The target is a heme-degrading domain-containing protein from Microbacteriaceae: MSDPVPGSGIPLSARIRQEEDELDFGSFGYDTAWRIGTWLTERARADSLPVAISIVFGLQRVFHAAMPGTSADNDRWLARKQRVVATYGASSYRVGAEFRERGEDFATHSGYDPAEYAAHGGAVPIRVGGAIVGSVAVSGLAQDADHDLVVEALRAALAAQHAR

The starting binder is a 124-residue nanobody: QVQLVESGGSLVQPGGSLRLSCAASGRTYDIYAMGWFRQAPGKEREFVAAIKWLSGTTNYADSAKGRFTLSRDNTKNTVYLQMNSLKPDDTAVYYCAASKRSLGPDKLSAYDYWGQGTQVTVSS

A model of the two together, with the target as the first chain:
């Protein structure tokens, strides 16, 4: 426990937190949500990814797309991941990592209904001036791949925003 | 602008071991994966191993499984390829590569930055 695992000198949750701290937008409106959603959709189409995509501002769904190979189960996963973001103010991957690093299982130790909450990678907060205003989520791949795909989309959008 | 510097390539006997290192510098904040590829004389560059930068999840070519271990030091932006039970067929120039794409860690086309290569020779 006290010795680091080879190749992981900093805990996963701390690395995800550092990543999230860097994803802070100057503005994030409906046009930004559209650009990120279509970016993810086009990436999923190009690579034949069986994913579903969701962007919410609070309780409002502002983007949703589903690729071949998905079903209503993916929609439930999107909602479960996004509820974790809304509740914890952190990505669903970070929350899950924090529980596992304490030797705990989110589904049994959080006090939240596992049918409605899933601390699995794939939902990332939308942060504007430090405040969380929503989340972007993907469901359909391994949890680290879902998470990284969302982060990649957010980084691309942030870079475009800074270039203006 | 990411720069990759490999080290550790050497001449070894069959059955021997080597550890390759690759240090990344420059604009590394959006690197999603680092990997090793190799190219033997007269052959095309082929995938050896890759590690996802955030999760530490590894992916290995069939020829490397069980013999090679890829690891990362998160604090130094460095990856290591531990190669054990080396065979003459492992003789190649080994290239470190870094990807700004979150998917496809085993595909040449997914990698945006490349090192200069380090020679590994396994000689009977």

The site is mostly helical. The target offers a largely hydrophobic patch at Leu12, Ile16 and Tyr93, bordered by Arg15, and an acidic stretch of Asp144, Asp148 and Glu152, with Val151 and Arg155 alongside. Numbering is sequential along each chain and follows no antibody scheme.

Every structure and effect on binding here is computed, not measured. Each mutant is made from, and compared with, the best design so far, which we call the working design.

What happens to binding in the G56E mutant?

Result: It is predicted to rise sharply. Gly56, in the binder's CDR2, has no lasting contact with the target, whereas glutamate forms a salt bridge with target Arg15. That charge pairing plausibly drives the gain, although other contacts also shift: binder Asn74 settles against target Gly9 and Ile10, and binder Arg101 loses both its salt bridge to target Asp47 and its proximity to the like-charged Arg43. G56E joins the working design.

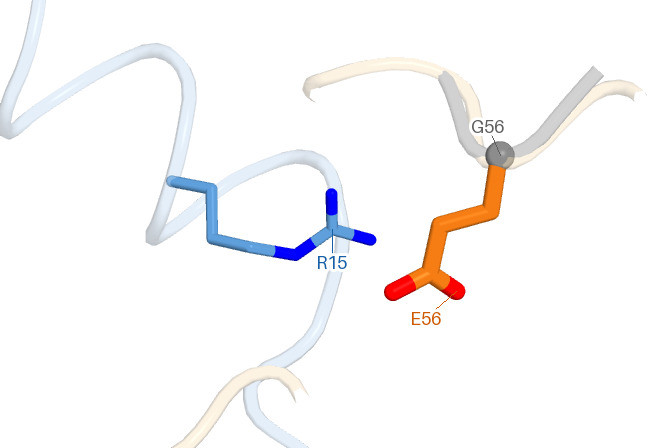
G56E beside target Arg15, with the old side chain in gray, the new one in orange and target residues in blue. The close-ups each come from a single predicted structure, whose polar contacts are dashed; the discussion ignores those that don't recur across predictions.

Does L54W/T57H raise, lower or preserve binding?

Result: It lowers predicted binding greatly. In CDR2, Leu54 nestles against target Leu12, Arg15, Ile16 and Tyr93, while Thr57 hydrogen-bonds to target Asp144. The mutant cannot be placed reliably, so its contacts are unknown. Tryptophan may be too bulky, or histidine may forfeit the hydrogen bond. Neither is kept.

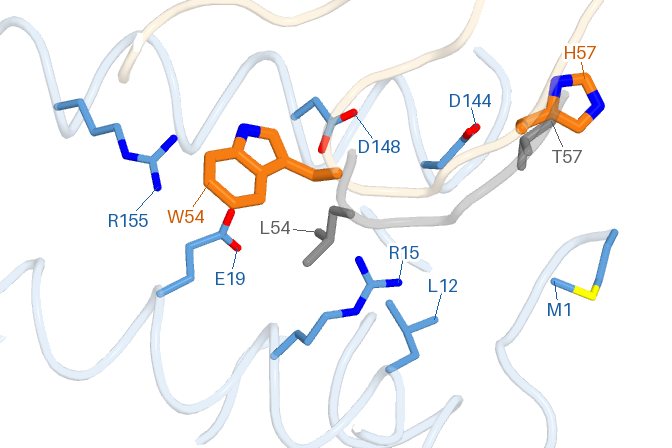
L54W/T57H, with target residues including Leu12, Arg15 and Asp144.

Does D30W/L54Y reduce the binder's affinity?

Result: Yes, computed affinity falls steeply. Asp30, in CDR1, rests against target Arg155, and tryptophan removes a negative charge beside that positive residue. Tyrosine puts a rigid ring where Leu54 meets the hydrophobic patch. Either could hurt, but no dependable binding arrangement emerges to show how.

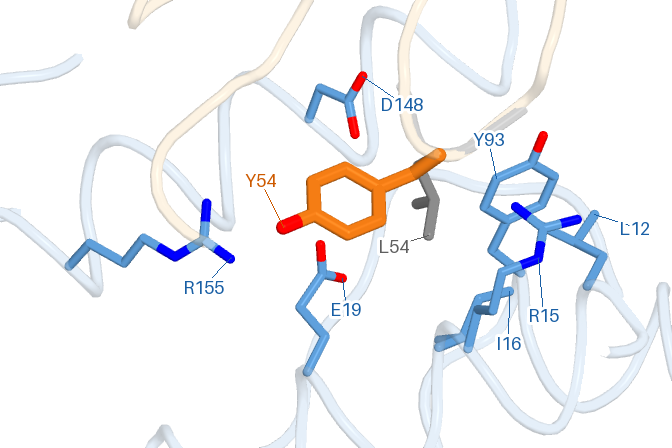
L54Y, laid onto the earlier design's pose, near target Leu12, Arg15, Ile16 and Tyr93.

What does L54P do to binding?

Result: Decline, and a large one is predicted. Besides covering the patch, binder Leu54 hydrogen-bonds through its backbone to target Arg15. Proline has less reach and restricts the backbone, so it could disturb both interactions, though the mutant's position on the target is uncertain.

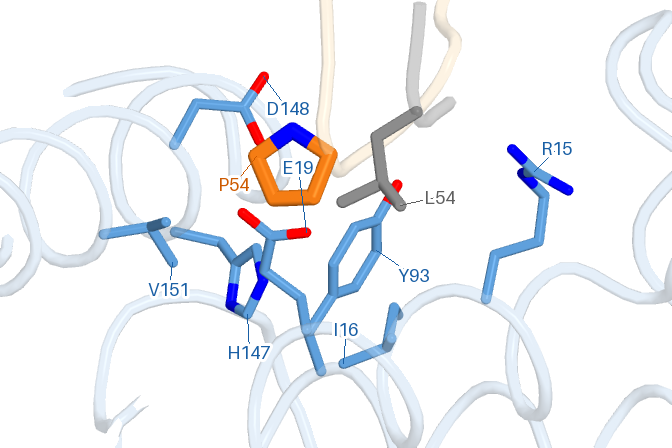
L54P, with target residues including Arg15, Ile16 and Tyr93.

Imagine the working design changed only by Y32L/S102G. How would its affinity compare?

Result: Expected affinity is lower. Tyr32, in CDR1, lies against target Asp148, Glu152 and Arg155, hydrogen-bonding to Arg155 and the Glu152 backbone. Leucine retains only the packing on the two acids. Ser102, in CDR3, touches the same acids and hydrogen-bonds to Glu152 through both backbone and side chain, while glycine merely grazes Glu152. New packing by binder Arg101 and Leu103 apparently cannot compensate.

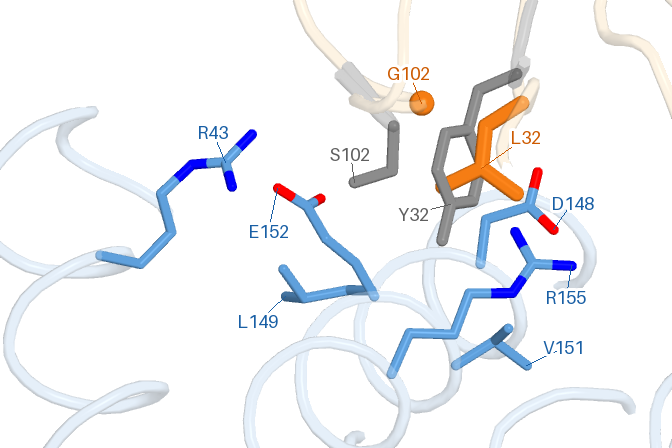
Y32L/S102G near target Asp148, Glu152 and Arg155.

Could Y29I strengthen binding?

Result: No, modelled binding stays about level. This CDR1 residue hydrogen-bonds to target Arg155 through its backbone, which probably explains why the side chain can change. Isoleucine keeps that bond and adds contact with target Glu22 without evident benefit. The working design retains Tyr29.

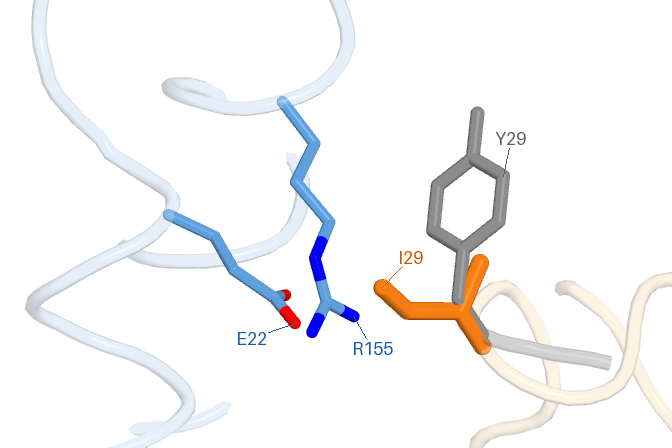
Y29I with target Glu22 and Arg155.

What happens to binding with Y32R/L54M?

Result: It is predicted to drop sharply. Binder Arg32 forms salt bridges with target Glu19 and Asp148 and touches Val151, but gives up the ring's contacts and brings positive charge near target Arg155. Binder Met54 trades target Tyr93 for Glu19. This mutant alone cannot apportion the loss, but it shows that new salt bridges guarantee nothing.

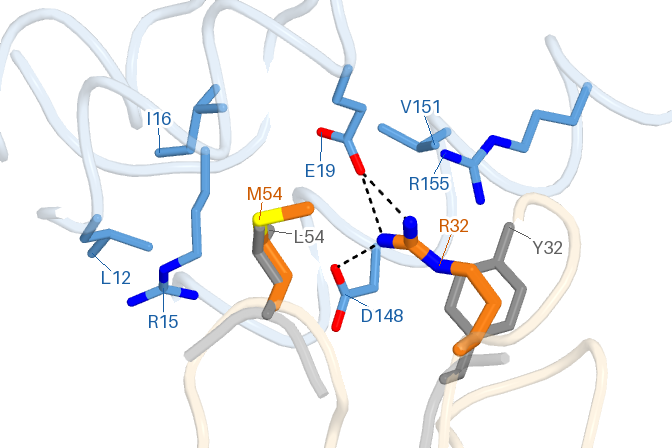
Y32R/L54M near target Arg15, Glu19, Asp148 and Arg155.

Is binding raised, lowered or preserved by L54F/S55L?

Result: It is greatly lowered in the prediction. Ser55, in CDR2, sits against target Asp144 and makes a hydrogen bond that leucine's side chain cannot supply. Phenylalanine meanwhile brings another ring to binder position 54. Lost polarity and crowding are both plausible, but the modelled complex is too uncertain to decide.

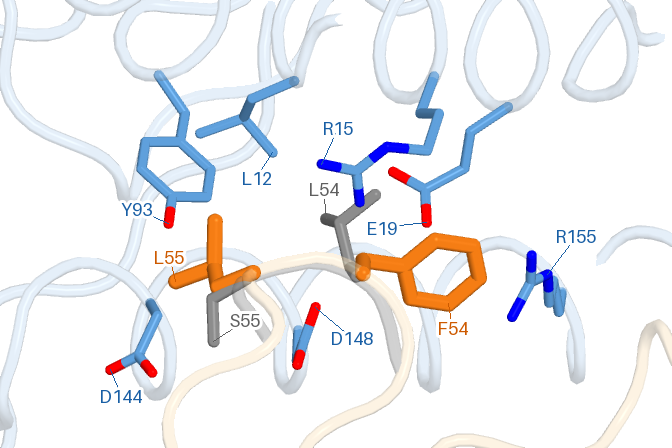
L54F/S55L, laid onto the earlier design's pose, near target Leu12, Arg15, Tyr93 and Asp144.

Does L54M alone reduce affinity?

Result: No, computed affinity is about the same. Flexible, hydrophobic methionine keeps the packing on target Leu12, Arg15 and Ile16 and the backbone bond to Arg15, while exchanging Tyr93 for Glu19. This points to Y32R as the likely cause of the loss in Y32R/L54M. Leu54 stays in the working design.

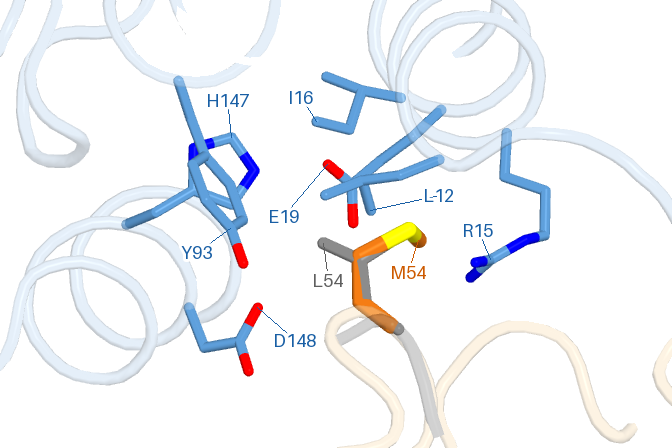
L54M among target Leu12, Arg15, Ile16, Glu19 and Tyr93.

Which word describes the effect of Y32N on binding?

Result: Weakening, by a wide predicted margin. Asparagine still hydrogen-bonds to target Arg155 but loses the packing across Asp148, Glu152 and Arg155, along with the bond to the Glu152 backbone. Binder Arg101 also approaches the like-charged target Arg43. A small polar group seems a poor replacement for a broad ring.

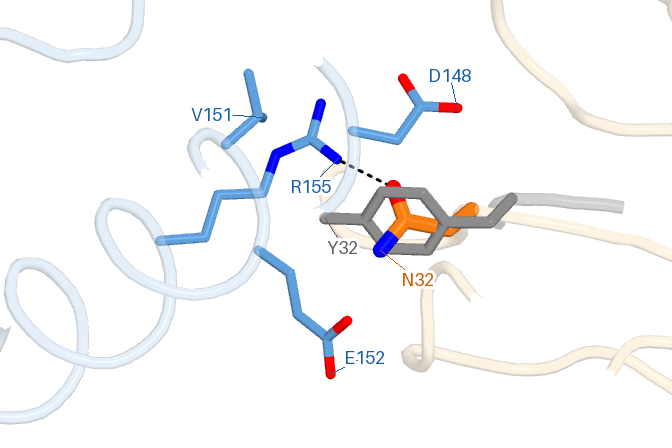
Y32N with target Asp148, Val151, Glu152 and Arg155.

Suppose we make Y32R/W53S. How would affinity compare with the working design?

Result: It is expected to be far lower. Binder Arg32 again pairs with target Glu19 and Asp148 while sitting close to Arg155. At CDR2 position 53, both tryptophan and serine only brush target Arg15. Binder Asn74 also loses its hold on target Gly9 and Ile10. The outcome fits a penalty for Arg32, though W53S may contribute.

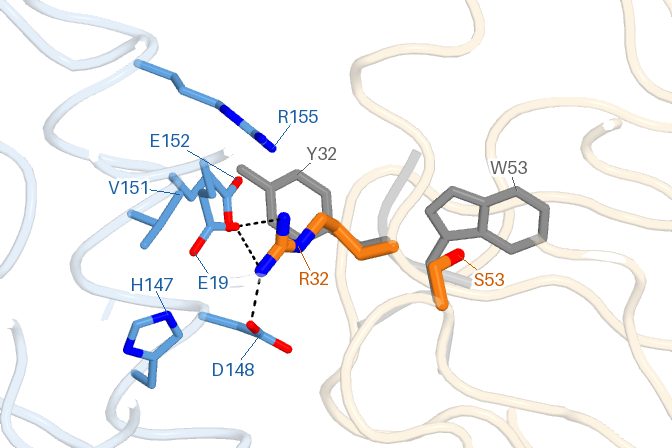
Y32R/W53S, with target residues including Glu19, Asp148 and Arg155.

Could W53R boost binding?

Result: No, it reduces modelled binding. Like tryptophan, arginine scarcely reaches target Arg15, so its direct contacts do not explain the loss. Binder Arg101 does move near target Arg43, and Trp53 may help shape its own loop, but either explanation is conjecture.

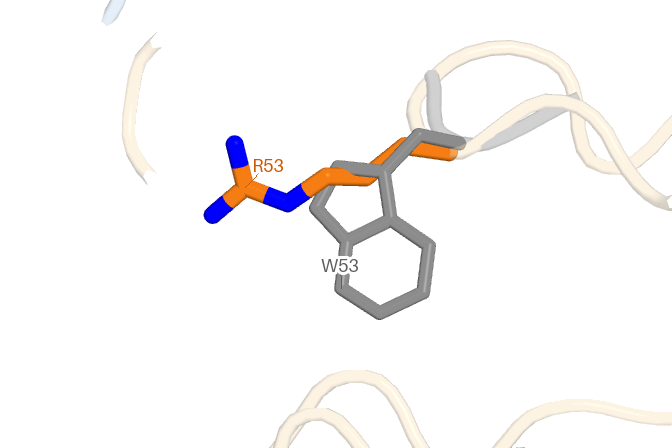
W53R, with no target residue close enough to be drawn.

What becomes of binding with Y32F/A33I?

Result: It is predicted to go up. Phenylalanine gives up tyrosine's hydrogen bonds, yet keeps the packing on target Asp148, Glu152 and Arg155 and adds hydrophobic Val151. CDR1 position 33 makes no persistent target contact before or after. Binder Lys52 gains packing on target Asp144, and binder Leu103 on target Leu141. A snugger fit seems likely, although this comparison cannot separate the substitutions. Both join G56E in the working design.

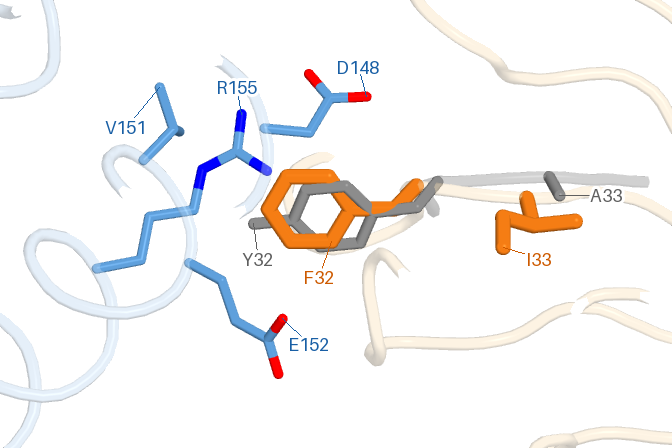
Y32F/A33I with target Asp148, Val151, Glu152 and Arg155.

Will S55R raise, lower or preserve binding?

Result: It lowers computed binding severely. Arginine abandons serine's hydrogen bond to target Asp144, forming salt bridges with Glu19 and Asp148 and leaning on Tyr93. Binder Lys52 gains a bridge to target Asp148 but stops packing on Asp144, and binder Leu54 loses target Leu12 and Tyr93. The long side chain seems to win its contacts at its neighbours' expense.

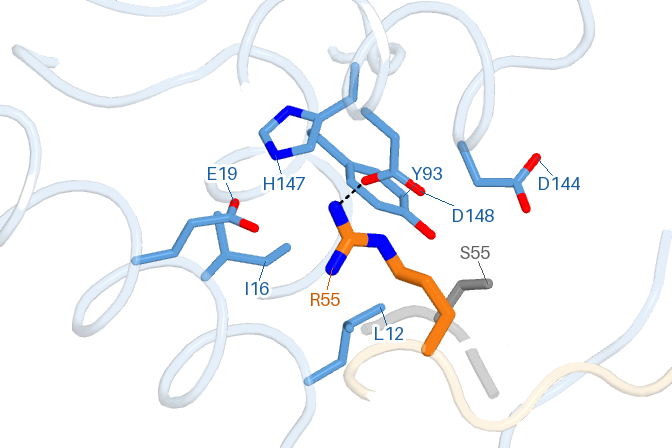
S55R near target Glu19, Tyr93, Asp144 and Asp148.

Does F32H/K52Y reduce affinity?

Result: Yes, predicted affinity falls a long way, and no trustworthy placement is found. Histidine is smaller and more polar than the phenylalanine lying on target Val151, while tyrosine cannot reproduce the salt bridge from CDR2 Lys52 to target Asp144. Either or both could be responsible.

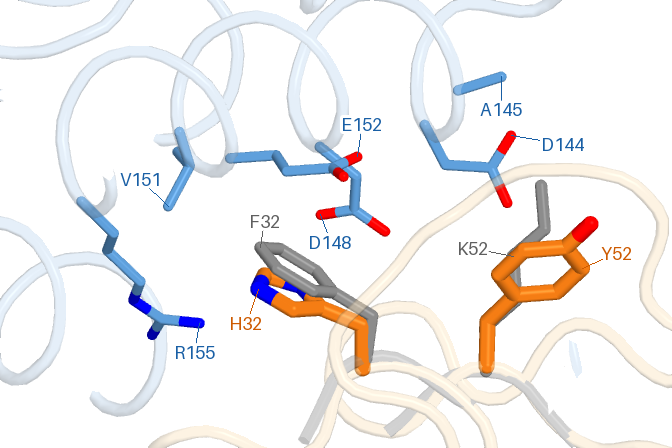
F32H/K52Y, laid onto the earlier design's pose, near target Asp144, Asp148, Val151 and Arg155.

What is the consequence of S102T for binding?

Result: Loss, and the predicted loss is large. Threonine keeps serine's packing on target Asp148 and Glu152 and its hydrogen bonds to Glu152. Only the contact between binder Leu103 and target Leu141 disappears. The extra methyl group may strain the fit, but the contacts do not account for so large an effect.

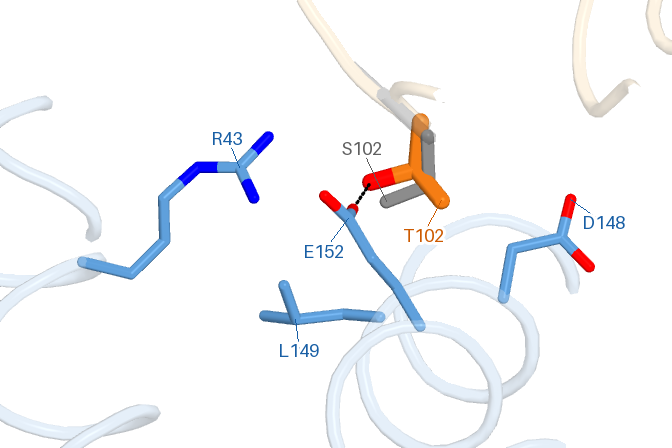
S102T with target Arg43, Asp148, Leu149 and Glu152.

Picture the working design with F32Y as its only change. How would affinity compare?

Result: Expected affinity is much lower. Tyrosine regains its hydrogen bonds to target Arg155 and the Glu152 backbone but leaves Val151, and binder Ser102 no longer packs against target Glu152. With binder Ile33 present, phenylalanine is therefore favored, perhaps because the hydroxyl prevents the ring from seating as closely. What Ile33 itself adds remains unresolved.

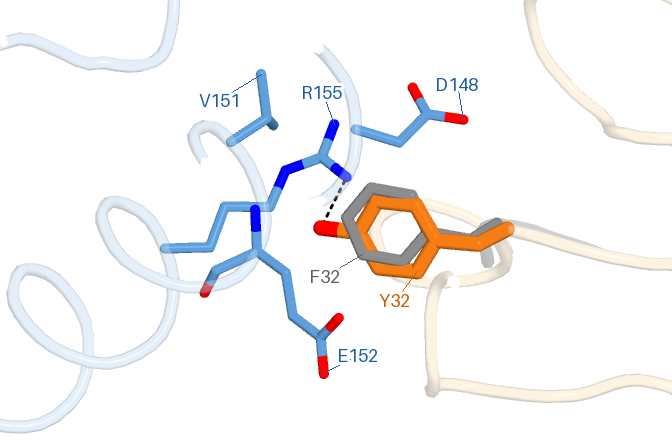
F32Y with target Asp148, Val151, Glu152 and Arg155.

Might L103I boost binding?

Result: No, modelled binding is roughly unchanged. In CDR3, Leu103 touches target Leu49 and Leu141, while isoleucine reaches only Leu49. The Leu141 contact thus looks dispensable, making it an unlikely explanation for S102T. The working design keeps Leu103.

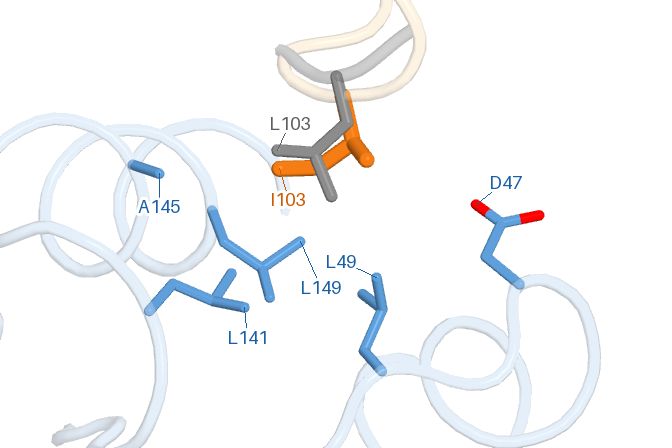
L103I, with target residues including Leu49 and Leu141.

The best design overall carries Y32F/A33I/G56E and is predicted to bind far better than the start: QVQLVESGGSLVQPGGSLRLSCAASGRTYDIFIMGWFRQAPGKEREFVAAIKWLSETTNYADSAKGRFTLSRDNTKNTVYLQMNSLKPDDTAVYYCAASKRSLGPDKLSAYDYWGQGTQVTVSS

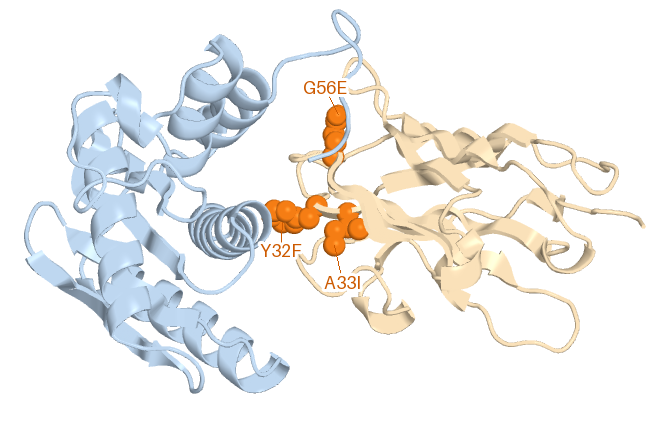
The final complex, with the target in pale blue, the binder in pale orange and side chains that differ from the start as orange spheres.

What, then, does this target want from a binder? The predictions favor a nonpolar aromatic ring at binder position 32, lying across target Asp148, Val151, Glu152 and Arg155. Phenylalanine serves best, at least alongside Ile33. At binder position 54 they favor leucine, or about equally methionine, against target Leu12, Arg15 and Ile16. Glutamate at 56 brings a large predicted gain, although its initial salt bridge to target Arg15 is not among the final model's steady contacts.

Along the acidic stretch, the favored design holds target Asp144 with binder Lys52, Ser55 and Thr57, and target Glu152 with binder Ser102. Both serines appear to need their small size. Binder positions 29 and 103 are more forgiving, each accepting isoleucine.

The predictions argue against asparagine or arginine at binder position 32, arginine at 53 or 55, proline at 54 and even threonine at 102. Aromatic residues at 54 also fare badly, though they appear only with a second substitution. Above all, they disfavor reaching for salt bridges to target Glu19 and Asp148 at the cost of packing already in place.